# Designing an antibody against a C2 domain

The binder, an antibody Fv, covered a β-sheet face and adjoining loops on a C2 domain of mouse double C2-like domain-containing protein gamma, a surface of hydrophobic side chains bordered by charges. Nothing was tested at the bench: every structure and binding outcome was a computed prediction.

Target: ERGRILLSLCYSSERGGLLVGVLRCVHLAPMDANGYSDPFVRLFLHPSSGKKSKYKTSVRRKTLNPEFNEEFFYAGHREELAQKALLVSVWDYDLGTADDFIGGVQLSGRASGERLRHWRECLGHCDHRLELWH

Starting binder: VH: EVQLVQSGAEVKKPGSSVKVSCKASGGLPRNFQNSWVRQAPGQGLEWMGGIILVLIDINYAQKFQGRVTITADESTSTAYMELSSLRSEDTAVYYCARFPLSKLNEPFTSWGQGTLVTVSS VL: NFMLTQPHSVSESPGKTVTISCTRSSGSIGSDYVYWYQQRPGSAPTTVIYRNDKRPSGVPDRFSGSIDSSSNSASLTISGLKTEDEADYYCQSYDSDDFIIVFGGGTKLTVL

Co-folded model of the target and the binder:
């Protein structure tokens, strides 16, 4: 079965921006010889407009089913954020060497299926938190 | 083994456009940077841009932003690069290449055979 | 974004050892894998080193790759130099933050 990631999206009217929760992944591909990975997640909201556009989670060691439960914030007006794309990529951390790409998704108005639905539902309403697997 | 087969050489006039195709024998992999790289005579390799299908992410080198369009047709396993407003300095060999993003993929970059585009008046 | 800088040319005699450097301008050389390509005139590039220091099958073991964090660079070393090694060599890395490919300027190796 394919690796999946559980994401939470919510536009916070109080904070004036998009809250992105990276909750957990399941069934990630093993990257180490012993059958494990040391996953972390990178977020990139593009295009950048001089605001903080990139985040990354902590690394979870020796797991194919990491639990992060970390939340990140992108300031901006809802309609402007809706025109952007959120790239979510999962990487394998390797001490002292390059990180290795495991997989990823894009949430945006250009996506389809659940990726489009998640993006549109959460940026179409204020304070409407939605958690979906991708 | 994946083979990348590109369309044939083209001769173009300044101001026109060229569209080069690249057909992959094993399909367009979703976890690769499916890219276009050019090389002007006597010059080095120059990345023009690429598409990562799993992320629906198209990136262009700043030098080519606004003139290059990269697309892919998964049903025919074919990637395309179109370069508009051609000038004589766009004369080059254009390569499609797919760069692995992880150990999960083939470890080596695959290169097409190259397509010579000559821009002359 | 970063740049990769290579010497324009290097030369050495048959049987000797040559090292081609590839220096990264910002961020750590170890953050993203380095690949090395050999290109002979009229041909597409071919991989001689992948993921910093690994050789594809068919590439002679006299080709080796390494990275060095103190100089923030990668190196391609060719020992037992042969006339057939005369070619252009490019390093390449992947800017994983922006999903772009970065090439070095290339090094012309002459075997005298």
């Amino acid at each position: 079965e394919r690796g999946r990631i559980l994401l939470s999206l919510c536009y916070s009217s109080e904070r004036g921006g998009l809250l992105v929760g990276v909750l957990r992944c399941v069934h990630l591909a093993p990257m180490d010889a012993n059958g494990y990975s040391d996953p972390f997640v990178r977020l990139f909201l593009h295009p950048s407009s001089g605001k903080k556009s990139k985040y990354k989670t902590s690394v979870r060691r020796k797991t194919l089913n990491p639990e992060f439960n970390e939340e990140f914030f992108y300031a901006g007006h809802r309609e402007e954020l809706a025109q952007k794309a959120l790239l979510v990529s999962v990487w394998d951390y390797d001490l002292g060497t390059a990180d290795d790409f495991i997989g990823g998704v894009q949430l945006s108005g250009r996506a389809s299926g659940e990726r489009l639905r998640h993006w549109r539902e959460c940026l179409g309403h204020c304070d409407h938190r939605l958690e979906l697997w991708h | 083994e994946v083979q990348l087969v590109q369309s044939g050489a083209e001769v173009k006039k300044p101001g026109s456009s060229v569209k080069v195709s690249c057909k992959a024998s094993g399909g367009l992999p979703r976890n690769f940077q499916n890219s276009w790289v050019r090389q002007a005579p006597g010059q080095g390799l120059e990345w023009m841009g690429g598409i990562i299908l799993v992320l629906i992410d198209i990136n262009y080198a700043q030098k080519f932003q606004g003139r290059v369009t990269i697309t892919a047709d998964e049903s025919t396993s074919t990637a395309y690069m179109e370069l508009s407003s051609l000038r004589s300095e766009d004369t080059a060999v254009y390569y499609c290449a797919r760069f692995p993003l992880s150990k999960l993929n083939e470890p080596f970059t695959s290169w097409g055979q190259g397509t010579l585009v000559t821009v002359s008046s | 974004n970063f740049m990769l800088t290579q010497p324009h040319s290097v030369s050495e005699s048959p049987g000797k050892t040559v090292t081609i450097s590839c220096t990264r301008s910002s961020g750590s050389i170890g953050s993203d894998y380095v690949y090395w390509y050999q290109q002979r005139p009229g041909s597409a590039p071919t991989t001689v080193i992948y993921r910093n220091d690994k050789r594809p099958s068919g590439v002679p073991d006299r080709f080796s790759g390494s990275i060095d964090s103190s100089s923030n660079s990668a190196s391609l070393t060719i020992s037992g130099l042969k006339t057939e090694d005369e070619a252009d060599y490019y390093c390449q890395s992947y800017d994983s933050d922006d999903f772009i490919i970065v090439f070095g300027g290339g090094t012309k190796l002459t075997v005298l």

Numbering is sequential along each chain. H: and L: mark the binder's heavy and light chains; target residues have no prefix. Each candidate was built from the best design so far, the incumbent.

## Around F101 and its charged rim

In H:N31Y/S102D, both original residues rested against F101, and the serine also hydrogen-bonded to its backbone. The pair seemed to leave predicted affinity higher, and became the incumbent. H:Y31 touched R2 and F101, while H:D102 formed a salt bridge with R2, and H:K103 another with D32. Engaging R2 probably helped, though neither replacement was isolated.

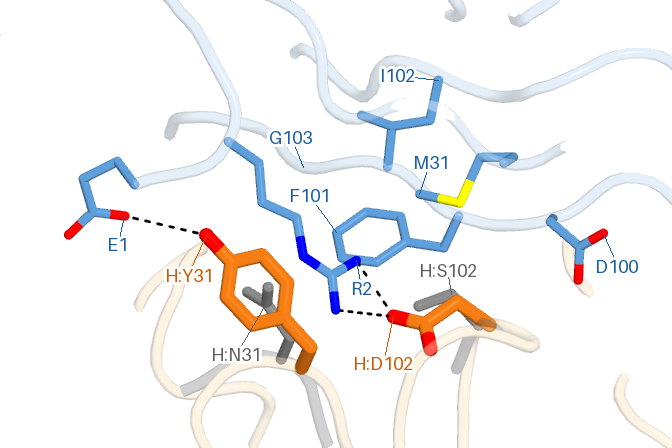
H:N31Y/S102D beside R2 and F101, with old side chains gray, new ones orange and target residues blue. Each close-up shows one of several predicted models, with close polar atoms joined by dashes; a bond that most other predictions lack is treated as absent in the text.

Next came H:L55N with L:D32L/S96G/D97E. H:L55 had lain against L87, F101, G104 and V105; L:D32 grazed A98, L:S96 contacted R42 and W91, and L:D97 contacted R42 and K54. This candidate was predicted to engage far less tightly than the incumbent. No reliable pose emerged, so lost hydrophobic packing was only one possible cause.

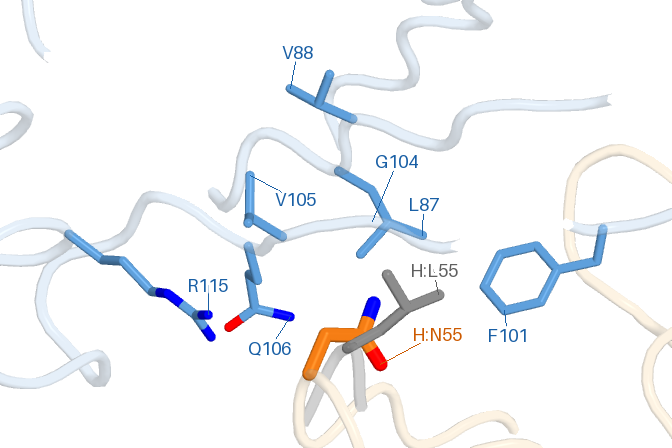
H:L55N superimposed on the incumbent's pose, near L87, F101 and V105.

H:Y31E/L55Q replaced the tyrosine on R2 and F101 along with that same leucine. Computed against the incumbent, the outcome was strongly negative for binding. The binder could not be placed with confidence; two polar side chains plausibly suited the F101 patch poorly.

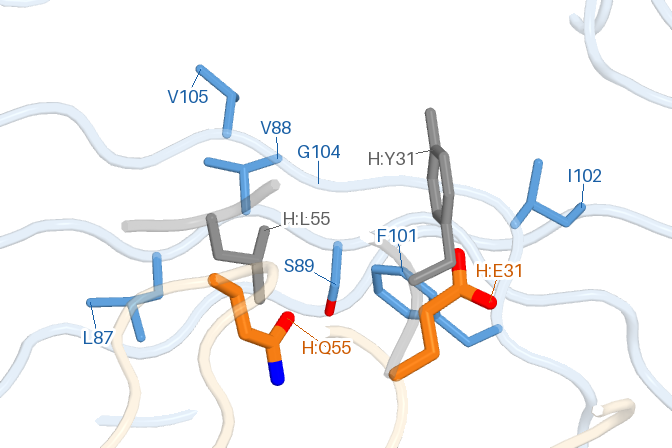
H:Y31E/L55Q with L87, F101 and V105.

H:I56E changed a residue whose backbone hydrogen-bonded to Q106. It appeared to raise predicted affinity and was kept. The glutamate gained a hydrogen bond to S112 and a salt bridge to R115, probably outweighing the loss of the H:K103 bridge to D32.

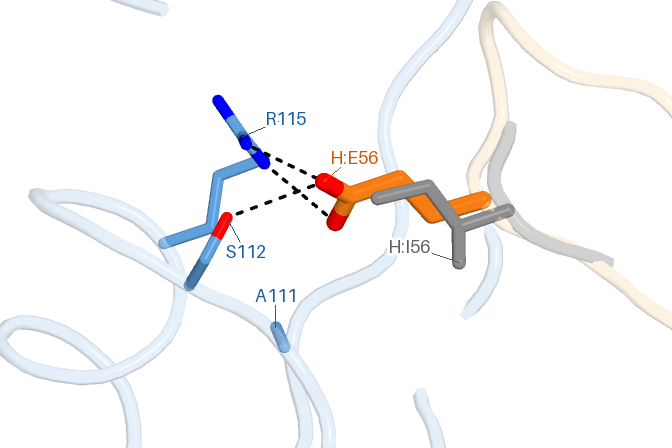
H:I56E beside S112 and R115.

H:V54A/E56D/L101N with L:G30E altered that glutamate, two residues touching F101, and a glycine hydrogen-bonded to the backbone of A98. The modelled binder engaged far less tightly than the incumbent. With no dependable pose, contacts could not explain why, although the replacements reduced hydrophobic surface and shortened the acid's reach.

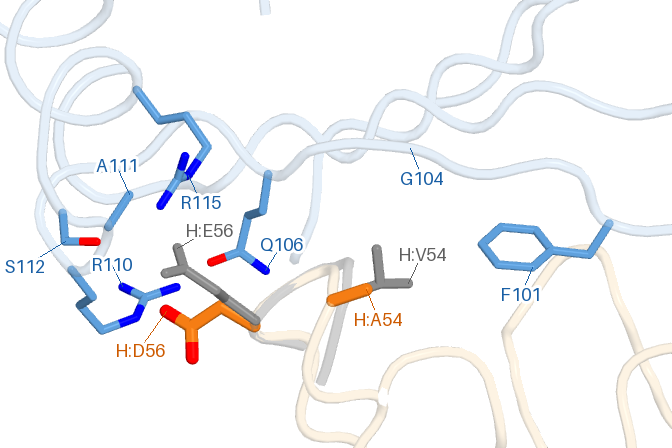
H:V54A/E56D superimposed on the incumbent's pose, near F101 and R115.

In H:D102W/L104E, the aspartate had paired with R2 and the leucine had leaned on M31. The computed outcome was negative for binding. H:W102 lay against F101 and I102, H:E104 found no lasting partner, and H:Y31 left F101. The new aromatic packing apparently could not repay the lost salt bridge and hydrophobic contacts.

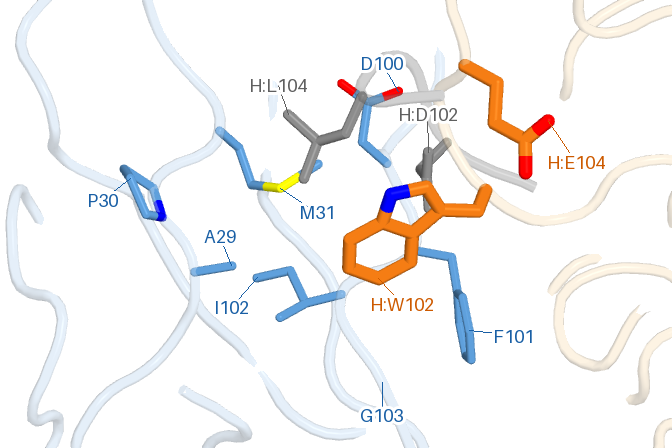
H:D102W/L104E near M31, F101 and I102.

H:Y31E alone removed the ring touching R2 and F101. It seemed to leave predicted affinity lower. The glutamate still touched R2, but formed no salt bridge and lost F101, suggesting that packing mattered more here than complementary charge.

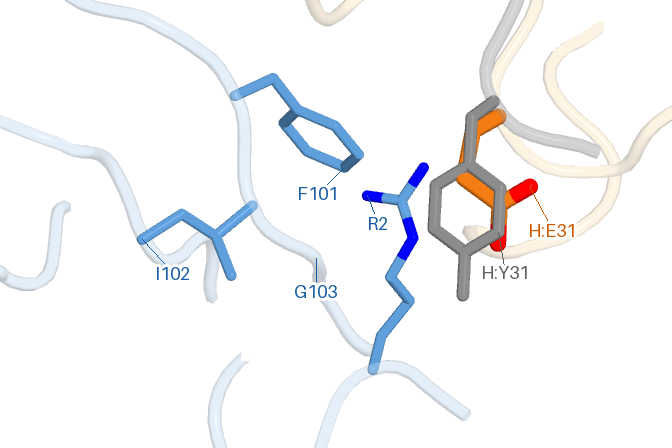
H:Y31E beside R2 and F101.

## Across the sheet: L87, W91 and R42

H:D57F with L:S96T replaced an aspartate hydrogen-bonded to Q106 and a serine contacting R42 and W91. The binder was predicted to engage more tightly and became the incumbent. H:F57 settled against H46 and L87, L:T96 retained both partners, and the backbones of H:L55 and H:E56 bonded to Q106. Covering nonpolar surface with the ring was a plausible benefit, but the threonine may have contributed.

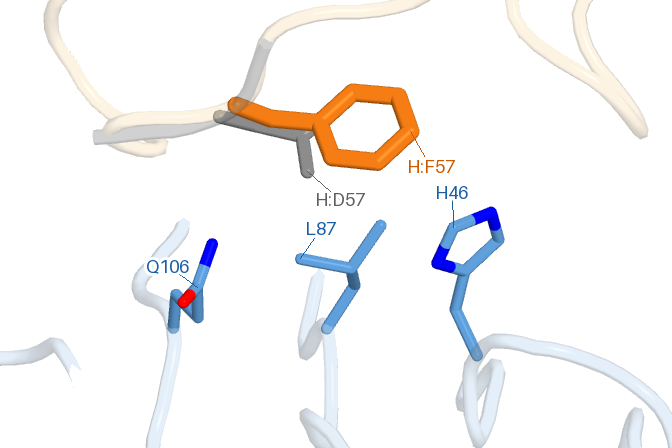
H:D57F among H46, L87 and Q106.

L:P56A/D97E changed a proline without stable target contacts and an aspartate that paired with R42 and bonded through its backbone to K54. The computed outcome was essentially flat, so the incumbent stayed. L:E97 paired with K56 instead, perhaps an even exchange.

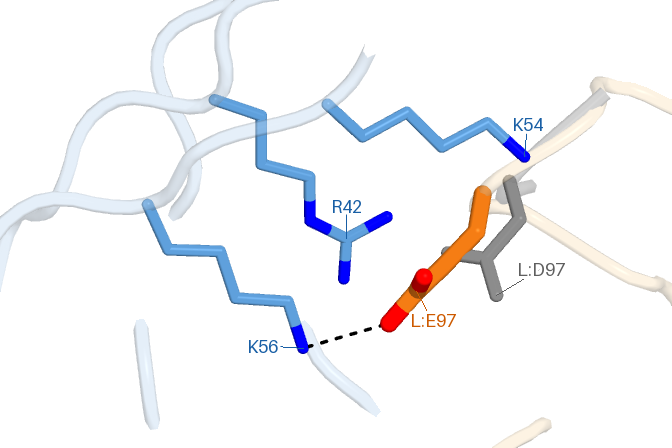
L:D97E near R42, K54 and K56.

L:S31G/D97E combined the same acidic replacement with removal of a serine brushing A98 and D99. Predicted affinity seemed to stay about where it was, and neither was kept. This time L:E97 paired with K54, suggesting that the basic cluster offered interchangeable partners.

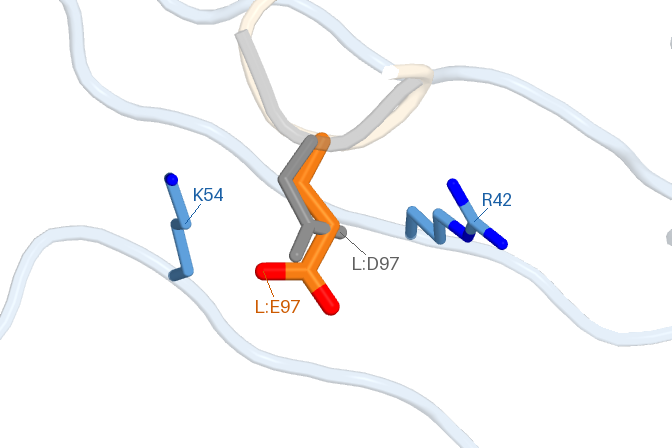
L:D97E beside R42 and K54.

In H:L55Y/F57H, the leucine had contacted F101 and G104 through Q106, and the phenylalanine H46 and L87. The modelled binder engaged far less tightly than the incumbent. H:Y55 gained L87 and V88 but lost F101 and Q106, while H:H57 only skimmed L87 and Q106. The tyrosine may have been too bulky, the histidine too polar, or both.

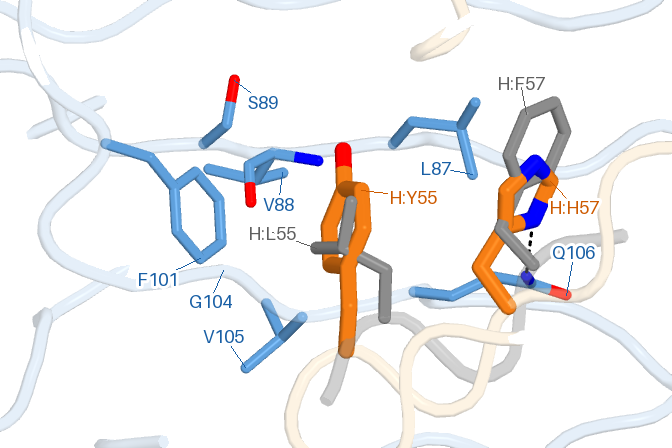
H:L55Y/F57H near L87, F101 and Q106.

## The loops around D100 and the adjoining sheet

H:L101M/K103Y replaced a leucine on F101 and a lysine that touched M31 and formed a salt bridge with D100. Computed binding was about level, and the incumbent remained. Methionine preserved the packing and backbone hydrogen bond to F101, whereas tyrosine scarcely reached D100. The contacts did not explain why that loss cost so little.

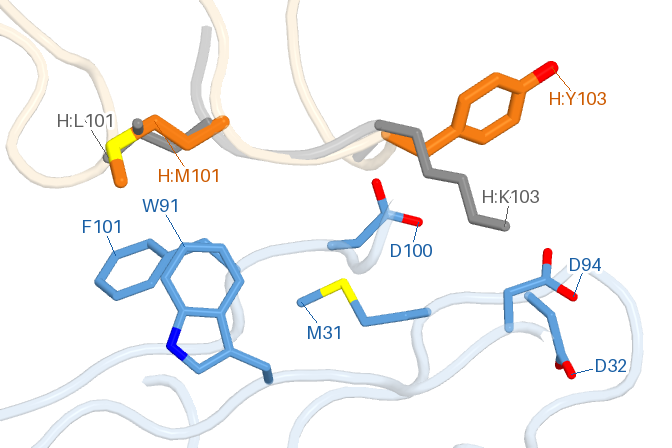
H:L101M/K103Y near M31, D100 and F101.

L:G30R added a side chain where glycine had bonded backbone to backbone with A98. It appeared to leave predicted affinity roughly unchanged and was not adopted. Arginine kept that bond and added packing and a hydrogen bond at G96, gains perhaps offset by restraining a flexible side chain.

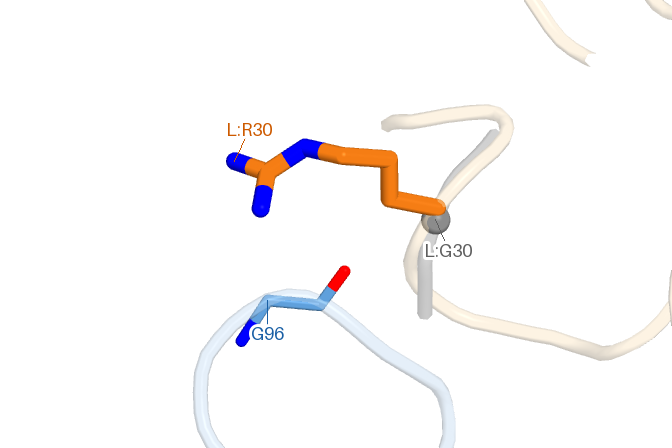
L:G30R beside G96.

H:P29D with L:G30R/Y33H/I101V revisited that glycine. L:Y33 had touched A98 and hydrogen-bonded to D100; H:P29 and L:I101 lacked persistent target contacts. This candidate was predicted to engage more tightly and became the incumbent. L:R30 and L:H33 contacted A98, while H:D29 and L:V101 stayed unengaged. D100 lost its hydrogen bonds to the tyrosine and the H:K103 backbone but gained a salt bridge with L:R51. The smaller histidine may have made room for that pairing, though credit could not be assigned to one replacement.

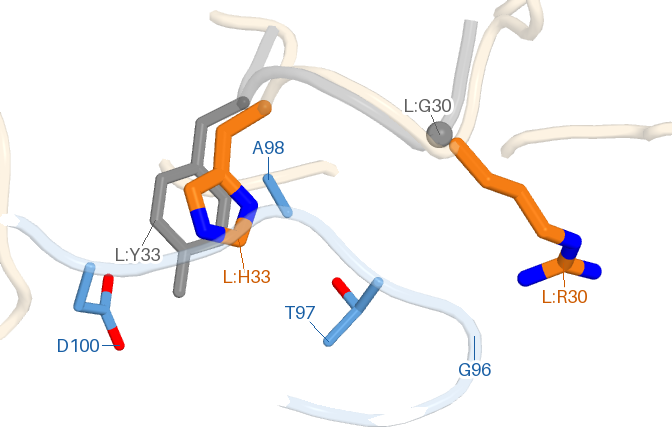
L:G30R/Y33H near G96, A98 and D100.

H:I52W with L:R51F/T96K/F99L replaced an isoleucine grazing F101, the arginine paired with D100, the threonine on R42 and W91, and a phenylalanine on W91. The computed outcome was strongly negative for binding. H:W52 reached W91 and F101, but H:L55 lost F101. L:F51 disengaged, L:L99 shifted to F44, and L:K96 brought positive charge close to R42. Repulsion, crowding and the missing salt bridge could each have contributed.

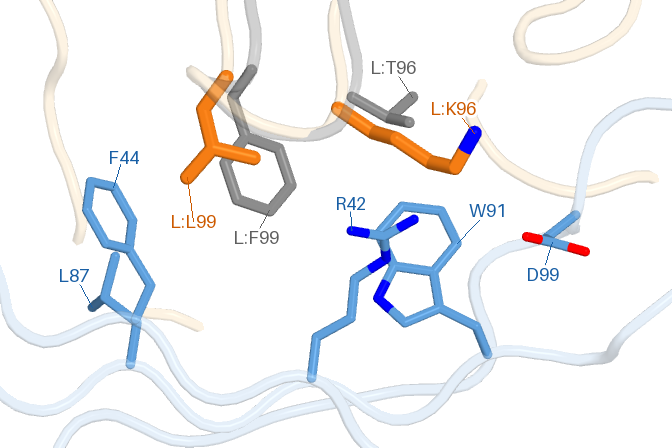
L:T96K/F99L near R42, F44 and W91.

## The whole interface

The best design carried H:P29D/N31Y/I56E/D57F/S102D and L:G30R/Y33H/S96T/I101V. Its predicted binding was far better than the starting binder's, and its interface was modelled with confidence.

Best design: VH: EVQLVQSGAEVKKPGSSVKVSCKASGGLDRYFQNSWVRQAPGQGLEWMGGIILVLEFINYAQKFQGRVTITADESTSTAYMELSSLRSEDTAVYYCARFPLDKLNEPFTSWGQGTLVTVSS VL: NFMLTQPHSVSESPGKTVTISCTRSSGSIRSDHVYWYQQRPGSAPTTVIYRNDKRPSGVPDRFSGSIDSSSNSASLTISGLKTEDEADYYCQSYDTDDFIVVFGGGTKLTVL

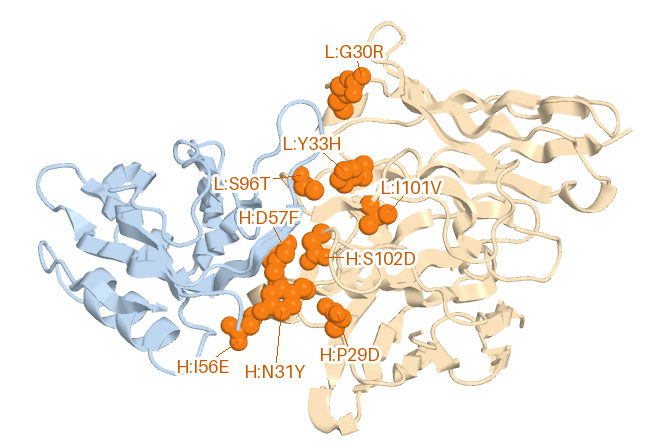
The whole complex, with the target pale blue, the binder pale orange and replaced side chains as orange spheres.

The predictions favored a hydrophobic center: H:Y31, H:V54, H:L55 and H:L101 around F101, flanked by H:F57 on H46 and L87, H:L104 on M31, and L:F99 on W91. Around it they favored complementary charges, with H:E56 facing R115, H:D102 facing R2, L:R51 facing D100, and acids at L:97 and L:98 facing R42 and K54. A small hydroxyl-bearing side chain suited L:96.

They disfavored glutamate at H:31. On the less direct evidence of combined replacements, they also argued against polar or bulky substitutes for H:L55, positive charge beside R42, and trading the salt bridges of H:D102 or L:R51 for aromatic rings.